Scientist: What is the target, and where does the antibody sit on it?

Colleague: It is a NIPSNAP domain-containing protein from Burkholderiaceae. The antibody Fv is modelled against a mostly helical surface bordered by a loop and a strand. All structures and outcomes here are computed rather than measured, so they may be mistaken.

Scientist: The target sequence is: MIIELRTYKLKVGALEQYVRLYREHGYALQSRALGEPLGWYTVDGGILSTVISLWRYDSHEDRAQKRANLAANQDWQAYLREVSPLFEAMNNQFLVPIQLGAEART

The starting Fv is: VH: QVQLVQSGAEVKKPGASVKVSCKASGYDITKHGMNWMRQAPGQGLEWMGWIFRFSEEITYADKFQGRVTFTLDTSISTAYMELSRLRSDDTAVYYCARDSFIKRSRSFVIAIWGQGTLVTVSS VL: DVVMTQSPLSLPVTLGQPASISCRSSQSLVNSNGYNALHWYLQKPGQSPQLLIYLASNRASGVPDRFSGSGSGTDFTLKISRVEAEDVGVYYCMQNFQFPPTFGQGTKLEIK

This is the structural model for those sequences.
């Protein structure tokens, strides 16, 4: 299992428009293709105009297949073109869970 | 002015690979999709797939899945198409082409084409 | 895949006369916003394709107004009101509504 942390830095003043476009045109398509995200956040202090999302996949191969299926959707491609002018930067990190609970006892 | 300039003609043997370059100028390569098409001698056009750097989204036509790879080098504004395990029926002119998004219609139009790269596969 | 069928495949035309090319798709090309995702290209001899008409009826930048496109759904037409020598080449319709994008087989226009 892998976790992908995605960080989107939006242009000044673009956050509200990004969230509106995602809600209207992006969220349902992405969730249907990738599954429900673990979370979606804006930064309330620190580097403002920033969106953070977390995604779970069974493997890098599982992620690649799911994202390829999403990329073939023309409404998703239209959404990407609508939001891309709002972005200043985009970054991702791949995380591996650390076992801290009862599961580690078996 | 927007321009796409492709690498020169190549001659390959069956089983080899070819990598065609497409250098973009006059626009930000990360803000548009790059499409790849091919055209066999005396034949029509065939869409091979596209890449859009913004989302790292790559889509290949089913016929080419597993043999073709699209990449971008944004530092030199260049797109690449690599086709492996070449066969004689891969002989074609290969084109890169930039799409443009029309916001009103939420649709794509492929308007800017490279000059084409002839790849000849012969034994 | 959506099949695009062009007619005729060969079109000899007298200079100065009109020409008409038909394109039919195996499925409707009306997208979710009500636009026809059907485009026309001209490939002149020795050149790469150039966009003539997009979204069924819109002329691309720099395309003379003797070119016009019409149609909706599954039936589309490209018309040239008066053929000029520079119009020689192969005309393709292309759809990009359904994945994957597909082209018609081409119509070769020649001056006779």
């Amino acid at each position: 299992m892998i976790i992908e942390l995605r960080t989107y830095k939006l242009k000044v003043g673009a956050l509200e428009q990004y969230v509106r476009l995602y809600r209207e045109h992006g969220y349902a398509l992405q969730s249907r293709a990738l599954g429900e995200p673990l979370g979606w956040y804006t930064v309330d202090g620190g580097i403002l105009s920033t969106v953070i999302s977390l995604w779970r996949y069974d493997s890098h191969e599982d992620r690649a297949q799911k994202r390829a299926n999403l990329a073939a959707n023309q409404d998703w491609q239209a959404y990407l073109r609508e939001v891309s002018p709002l972005f200043e930067a985009m970054n991702n990190q791949f995380l591996v869970p650390i076992q801290l609970g009862a599961e580690a006892r078996t | 002015q927007v321009q796409l300039v492709q690498s020169g003609a190549e001659v390959k043997k069956p089983g080899a690979s070819v990598k065609v370059s497409c250098k973009a100028s006059g626009y930000d390569i990360t803000k548009h999709g790059m499409n790849w098409m091919r055209q066999a001698p005396g034949q029509g056009l065939e869409w091979m797939g596209w890449i859009f750097r913004f989302s790292e989204e790559i889509t290949y036509a089913d016929k080419f899945q597993g043999r073709v790879t699209f990449t971008l080098d944004t530092s030199i504004s260049t797109a690449y198409m690599e086709l492996s395990r070449l066969r004689s029926d891969d002989t074609a002119v290969y084109y890169c082409a930039r799409d443009s998004f029309i916001k009103r219609s939420r649709s794509f139009v492929i308007a800017i084409w490279g000059q084409g790269t002839l790849v000849t596969v012969s034994s | 895949d959506v099949v695009m069928t062009q007619s005729p495949l060969s079109l000899p035309v007298t200079l100065g006369q009109p020409a008409s090319i038909s394109c039919r798709s195996s499925q409707s090309l009306v997208n979710s916003n009500g636009y026809n995702a059907l485009h026309w290209y001209l490939q002149k001899p020795g050149q790469s394709p150039q966009l003539l008409i997009y979204l069924a009826s819109n002329r691309a930048s720099g395309v003379p107004d003797r070119f016009s496109g019409s149609g909706s759904g599954t039936d589309f037409t490209l018309k040239i009101s008066r053929v000029e020598a520079e119009d020689v080449g192969v005309y393709y319709c292309m759809q990009n509504f359904q994945f994957p994008p597909t082209f018609g087989q081409g119509t070769k226009l020649e001056i006779k």

Numbering is sequential along each chain. HC and LC mark the antibody's heavy and light chains, and unmarked residues belong to the target. Each variant is compared with the template, the best design so far. What does HC F108Y + LC F97L do?

Colleague: HC F108 in CDR-H3 lies against Q77, A78 and R81, while LC F97 in CDR-L3 grazes Q74. The variant ranks far higher and becomes the template. The tyrosine keeps the contacts with Q77 and R81 and hydrogen-bonds to Q74, while the leucine remains peripheral. The added bond may explain the gain, but neither substitution is tested alone.

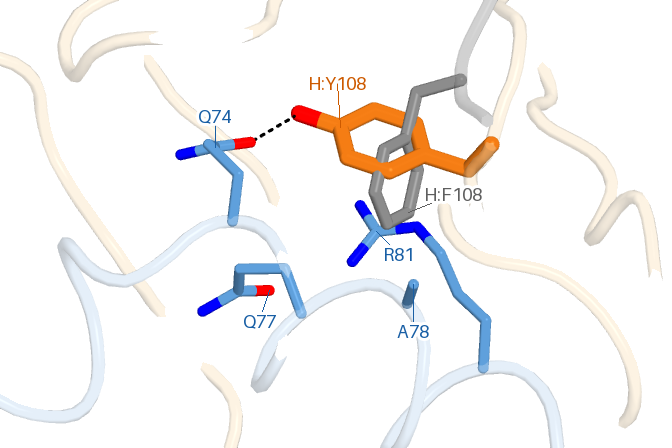
HC F108Y beside Q74, Q77, A78 and R81, with the old side chain gray, the new one orange and target residues blue. The close-ups each come from a single predicted structure, whose polar contacts are dashed; the discussion ignores those that don't recur across predictions.

Scientist: What about HC E57D + HC Y108A?

Colleague: HC E57 in CDR-H2 hydrogen-bonds to S84, and HC Y108 meets Q74, Q77 and R81. This pair is predicted to destabilize the complex greatly. The pose shifts and the aspartate reaches R67, A71 and W76, but the alanine retains only R81. Losing the ring plausibly costs more than the new salt bridge to R67 returns.

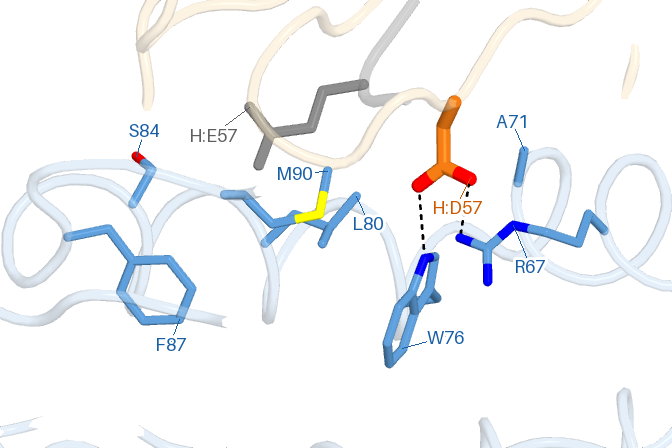
HC E57D with R67, A71, W76 and S84.

Scientist: And HC F54R + HC D99G?

Colleague: HC F54 in CDR-H2 rests against F87, A89 and M90, and HC D99 in CDR-H3 forms a salt bridge with R81. The variant ranks far lower, with no reliable placement on the target. Putting a charge on a hydrophobic patch and removing the partner of R81 could both contribute.

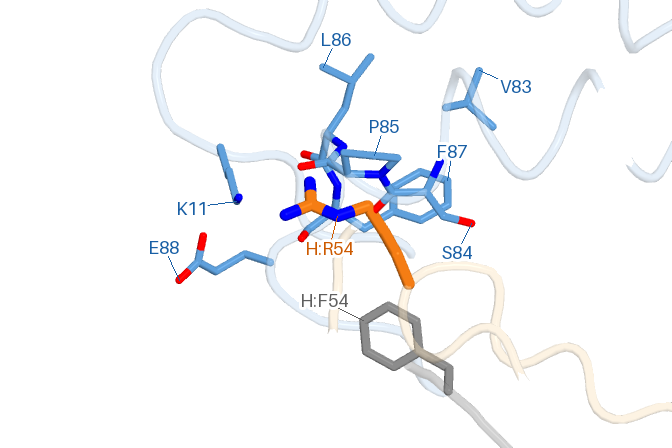
HC F54R laid onto the template's pose, near V83, S84 and F87.

Scientist: How does HC D99E + HC R106L fare?

Colleague: HC D99 pairs with R81, while HC R106 in CDR-H3 hydrogen-bonds to H25 and forms a salt bridge with E82. The combination underperforms badly in silico. Its pose is too uncertain to read contacts from. Leucine cannot replace arginine's polar bonds, and the longer glutamate may fit R81 poorly.

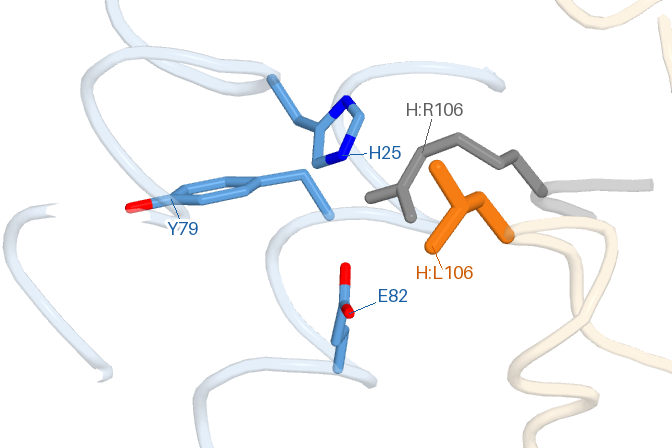
HC R106L with H25, Y79 and E82.

Scientist: What happens with HC F52Y?

Colleague: HC F52 in CDR-H2 touches R81, S84 and P85. The substitution is expected to hurt. Tyrosine contacts L80 and R81 instead, which suggests that accommodating the hydroxyl moves the ring away from S84 and P85.

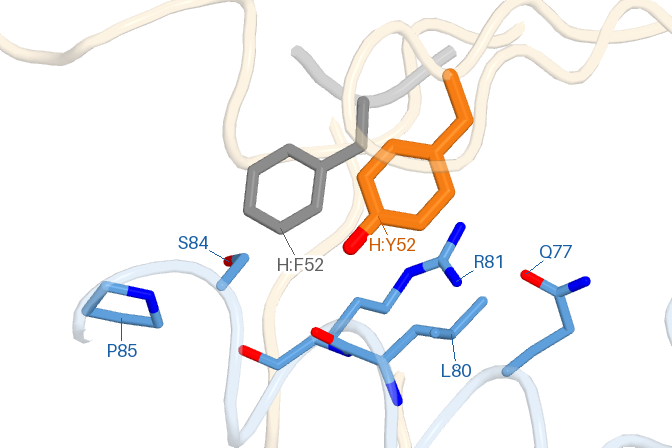
HC F52Y with L80, R81, S84 and P85.

Scientist: And HC F54W + HC F101I?

Colleague: HC F54 covers F87, A89 and M90, and HC F101 in CDR-H3 lies across A78, R81 and E82. This variant ranks much lower. Tryptophan touches F87 and E88 but misses M90, and isoleucine only skims the helix. Both may fit their surfaces less closely than phenylalanine does.

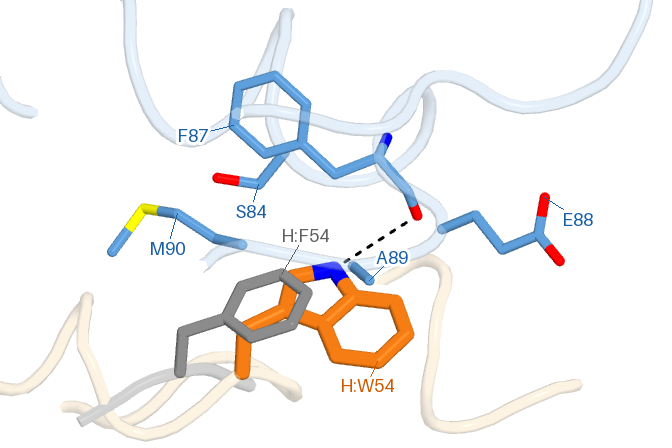
HC F54W with F87, E88, A89 and M90.

Scientist: What comes of HC R53G + LC F99P?

Colleague: HC R53 in CDR-H2 hydrogen-bonds to the backbone of F87, and LC F99 in CDR-L3 leans on A72. Together the substitutions are expected to hurt considerably. Proline still meets A72, but glycine makes no lasting contact, and the hydrogen bonds from HC W50 to Q77 and HC Y108 to Q74 disappear. Glycine and proline both alter backbone flexibility, so the loops may be disturbed.

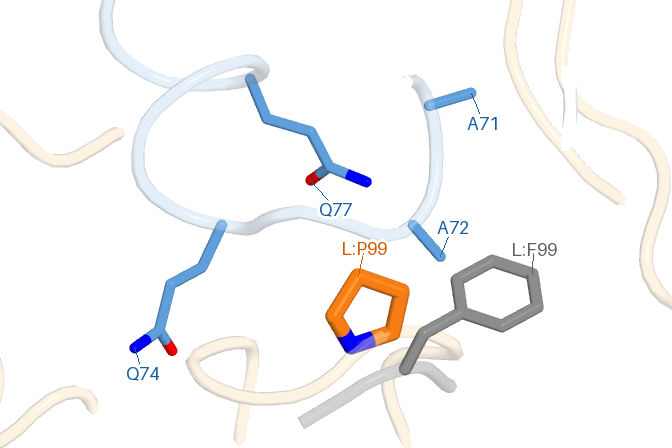
LC F99P with A71, A72, Q74 and Q77.

Scientist: How about HC F54E?

Colleague: That replaces the ring on F87, A89 and M90, and the variant underperforms in silico. Glutamate finds no stable partner. This single substitution supports the idea that the patch prefers a hydrophobic side chain.

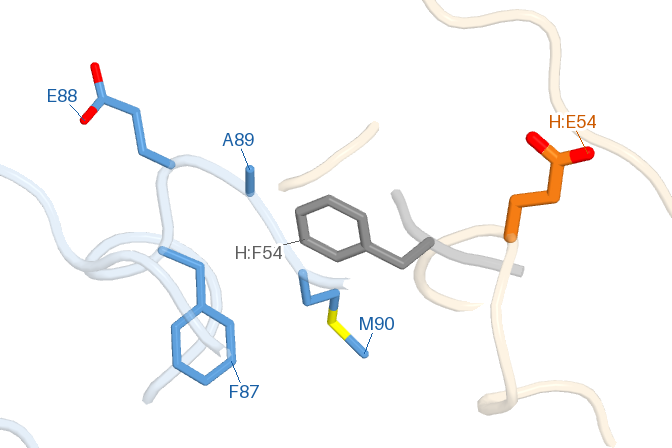
HC F54E with F87, E88, A89 and M90.

Scientist: What does HC F101Y do?

Colleague: The original ring spans A78, R81 and E82. Adding the hydroxyl is predicted to destabilize the complex substantially. Tyrosine keeps those contacts and even hydrogen-bonds to E82, while HC W50 loses its bond to Q77 and HC F54 shifts its contacts. These changes do not clearly explain so large a drop.

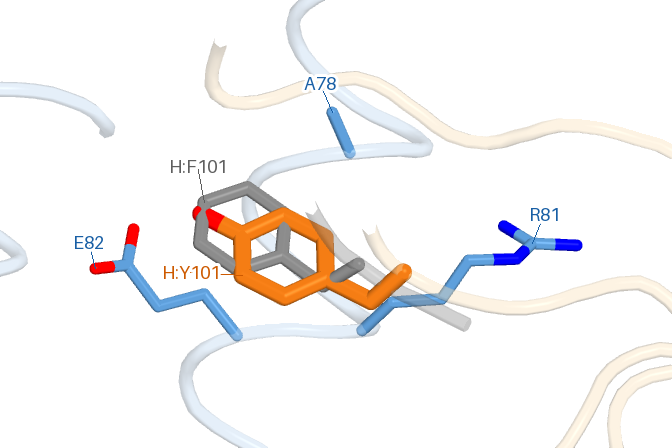
HC F101Y with A78, R81 and E82.

Scientist: And HC F54S + HC F101H?

Colleague: These phenylalanines cover the patch around F87 and the helix around R81, respectively. The variant falls far lower in rank, and no dependable pose emerges. Both replacements are more polar, so lost hydrophobic contact is a likely cause.

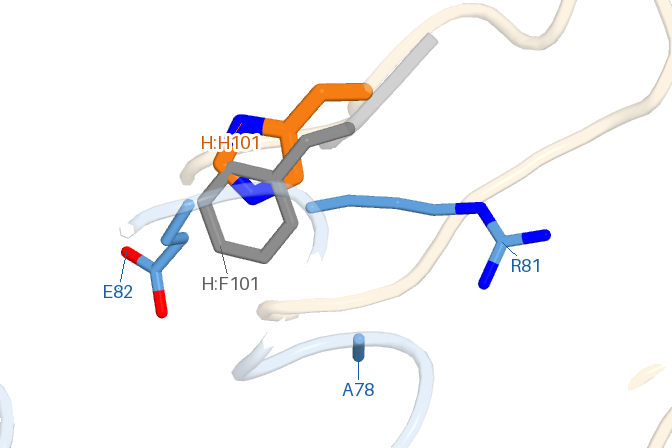
HC F101H with A78, R81 and E82.

Scientist: What about LC P101F?

Colleague: LC P101 in CDR-L3 has no consistent contact with the target. The variant outperforms the template in silico and replaces it. Phenylalanine reaches Q74 and the pose shifts, with HC K31 gaining hydrogen bonding to S84 as HC W50 loses its bond to Q77. The benefit could come from the new ring contact, the repositioning or both.

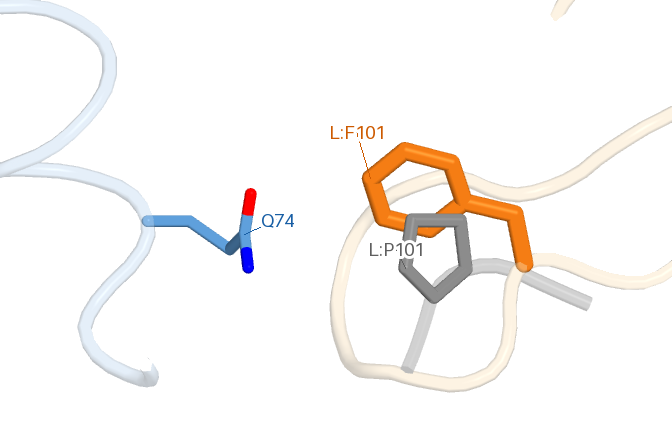
LC P101F with Q74.

Scientist: How does HC G33E + HC F54A compare?

Colleague: HC G33 in CDR-H1 just brushes R81, and HC F54 now nestles among L80, V83, S84, F87 and M90. The pair ranks far lower and cannot be placed with confidence. Alanine removes most of a well-connected side chain, and glutamate may lack room where glycine sits.

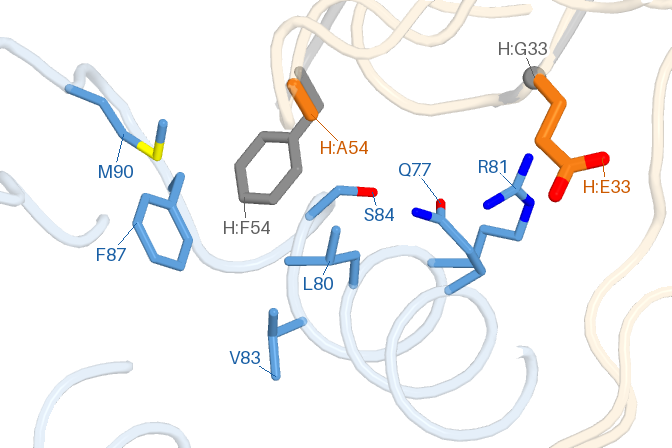
HC G33E + HC F54A laid onto the template's pose, near L80, R81, F87 and M90.

Scientist: And HC S105G + HC Y108W?

Colleague: HC S105 in CDR-H3 has no persistent target contact, while HC Y108 hydrogen-bonds to Q74 and lies along Q77, A78 and R81. This variant is predicted to stabilize the complex and becomes the template. Tryptophan preserves those interactions, and glycine stays out of contact. HC W50 gains R81, while LC F99 loses Q74. The larger ring may cover the helix better, or glycine may relax the loop, but their effects cannot be separated.

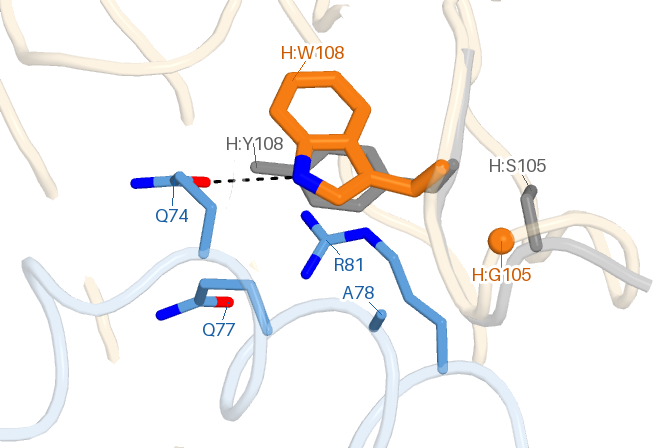
HC S105G + HC Y108W with Q74, Q77, A78 and R81.

Scientist: What happens with HC S55I?

Colleague: HC S55 in CDR-H2 makes only glancing contact with L80. The substitution is expected to hurt. Isoleucine does settle against L80, so the contacts leave this result unexplained.

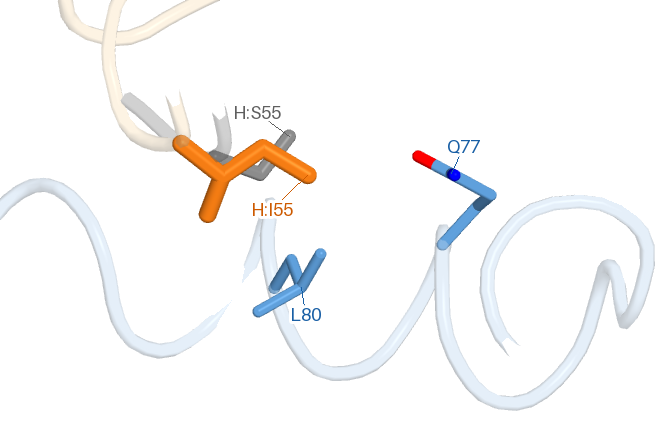
HC S55I with Q77 and L80.

Scientist: Which design ranks highest overall?

Colleague: The one carrying HC S105G + HC F108W + LC F97L + LC P101F relative to the start. It ranks far higher than the starting Fv, and its interface is predicted with confidence.

Its sequence is: VH: QVQLVQSGAEVKKPGASVKVSCKASGYDITKHGMNWMRQAPGQGLEWMGWIFRFSEEITYADKFQGRVTFTLDTSISTAYMELSRLRSDDTAVYYCARDSFIKRGRSWVIAIWGQGTLVTVSS VL: DVVMTQSPLSLPVTLGQPASISCRSSQSLVNSNGYNALHWYLQKPGQSPQLLIYLASNRASGVPDRFSGSGSGTDFTLKISRVEAEDVGVYYCMQNLQFPFTFGQGTKLEIK

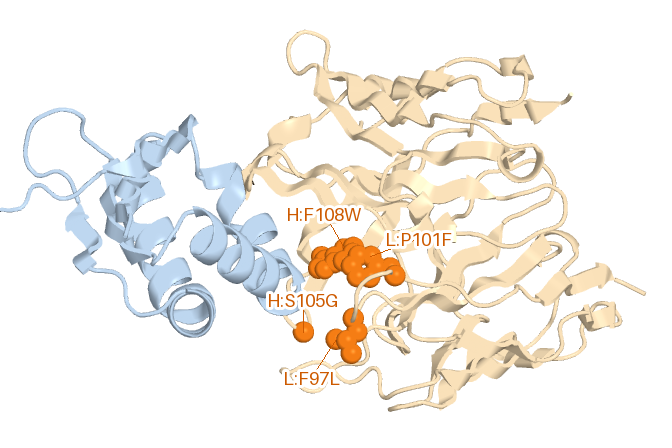
The final complex, with the target pale blue, the binder pale orange and side chains that differ from the start as orange spheres.

Scientist: So what does this target want from a binder?

Colleague: The predictions favor aromatic rings along the helical surface, supported by matched charges. At HC 108 they favor a ring that can also hydrogen-bond to Q74, either tyrosine or tryptophan. Phenylalanine is preferred among the residues tried at HC 52 and HC 101 around R81, at HC 54 against F87 and M90, and at LC 101 beside Q74. HC D99 and HC R106 supply salt bridges to R81 and E82, although neither is changed alone.

The predictions argue against a charge at HC 54 and added hydroxyls at HC 52 or HC 101. They also disfavor combinations that strip away the central rings or salt bridges, or that pair glycine at HC 53 with proline at LC 99. An extra contact, as at HC 55, is not enough by itself to improve predicted binding.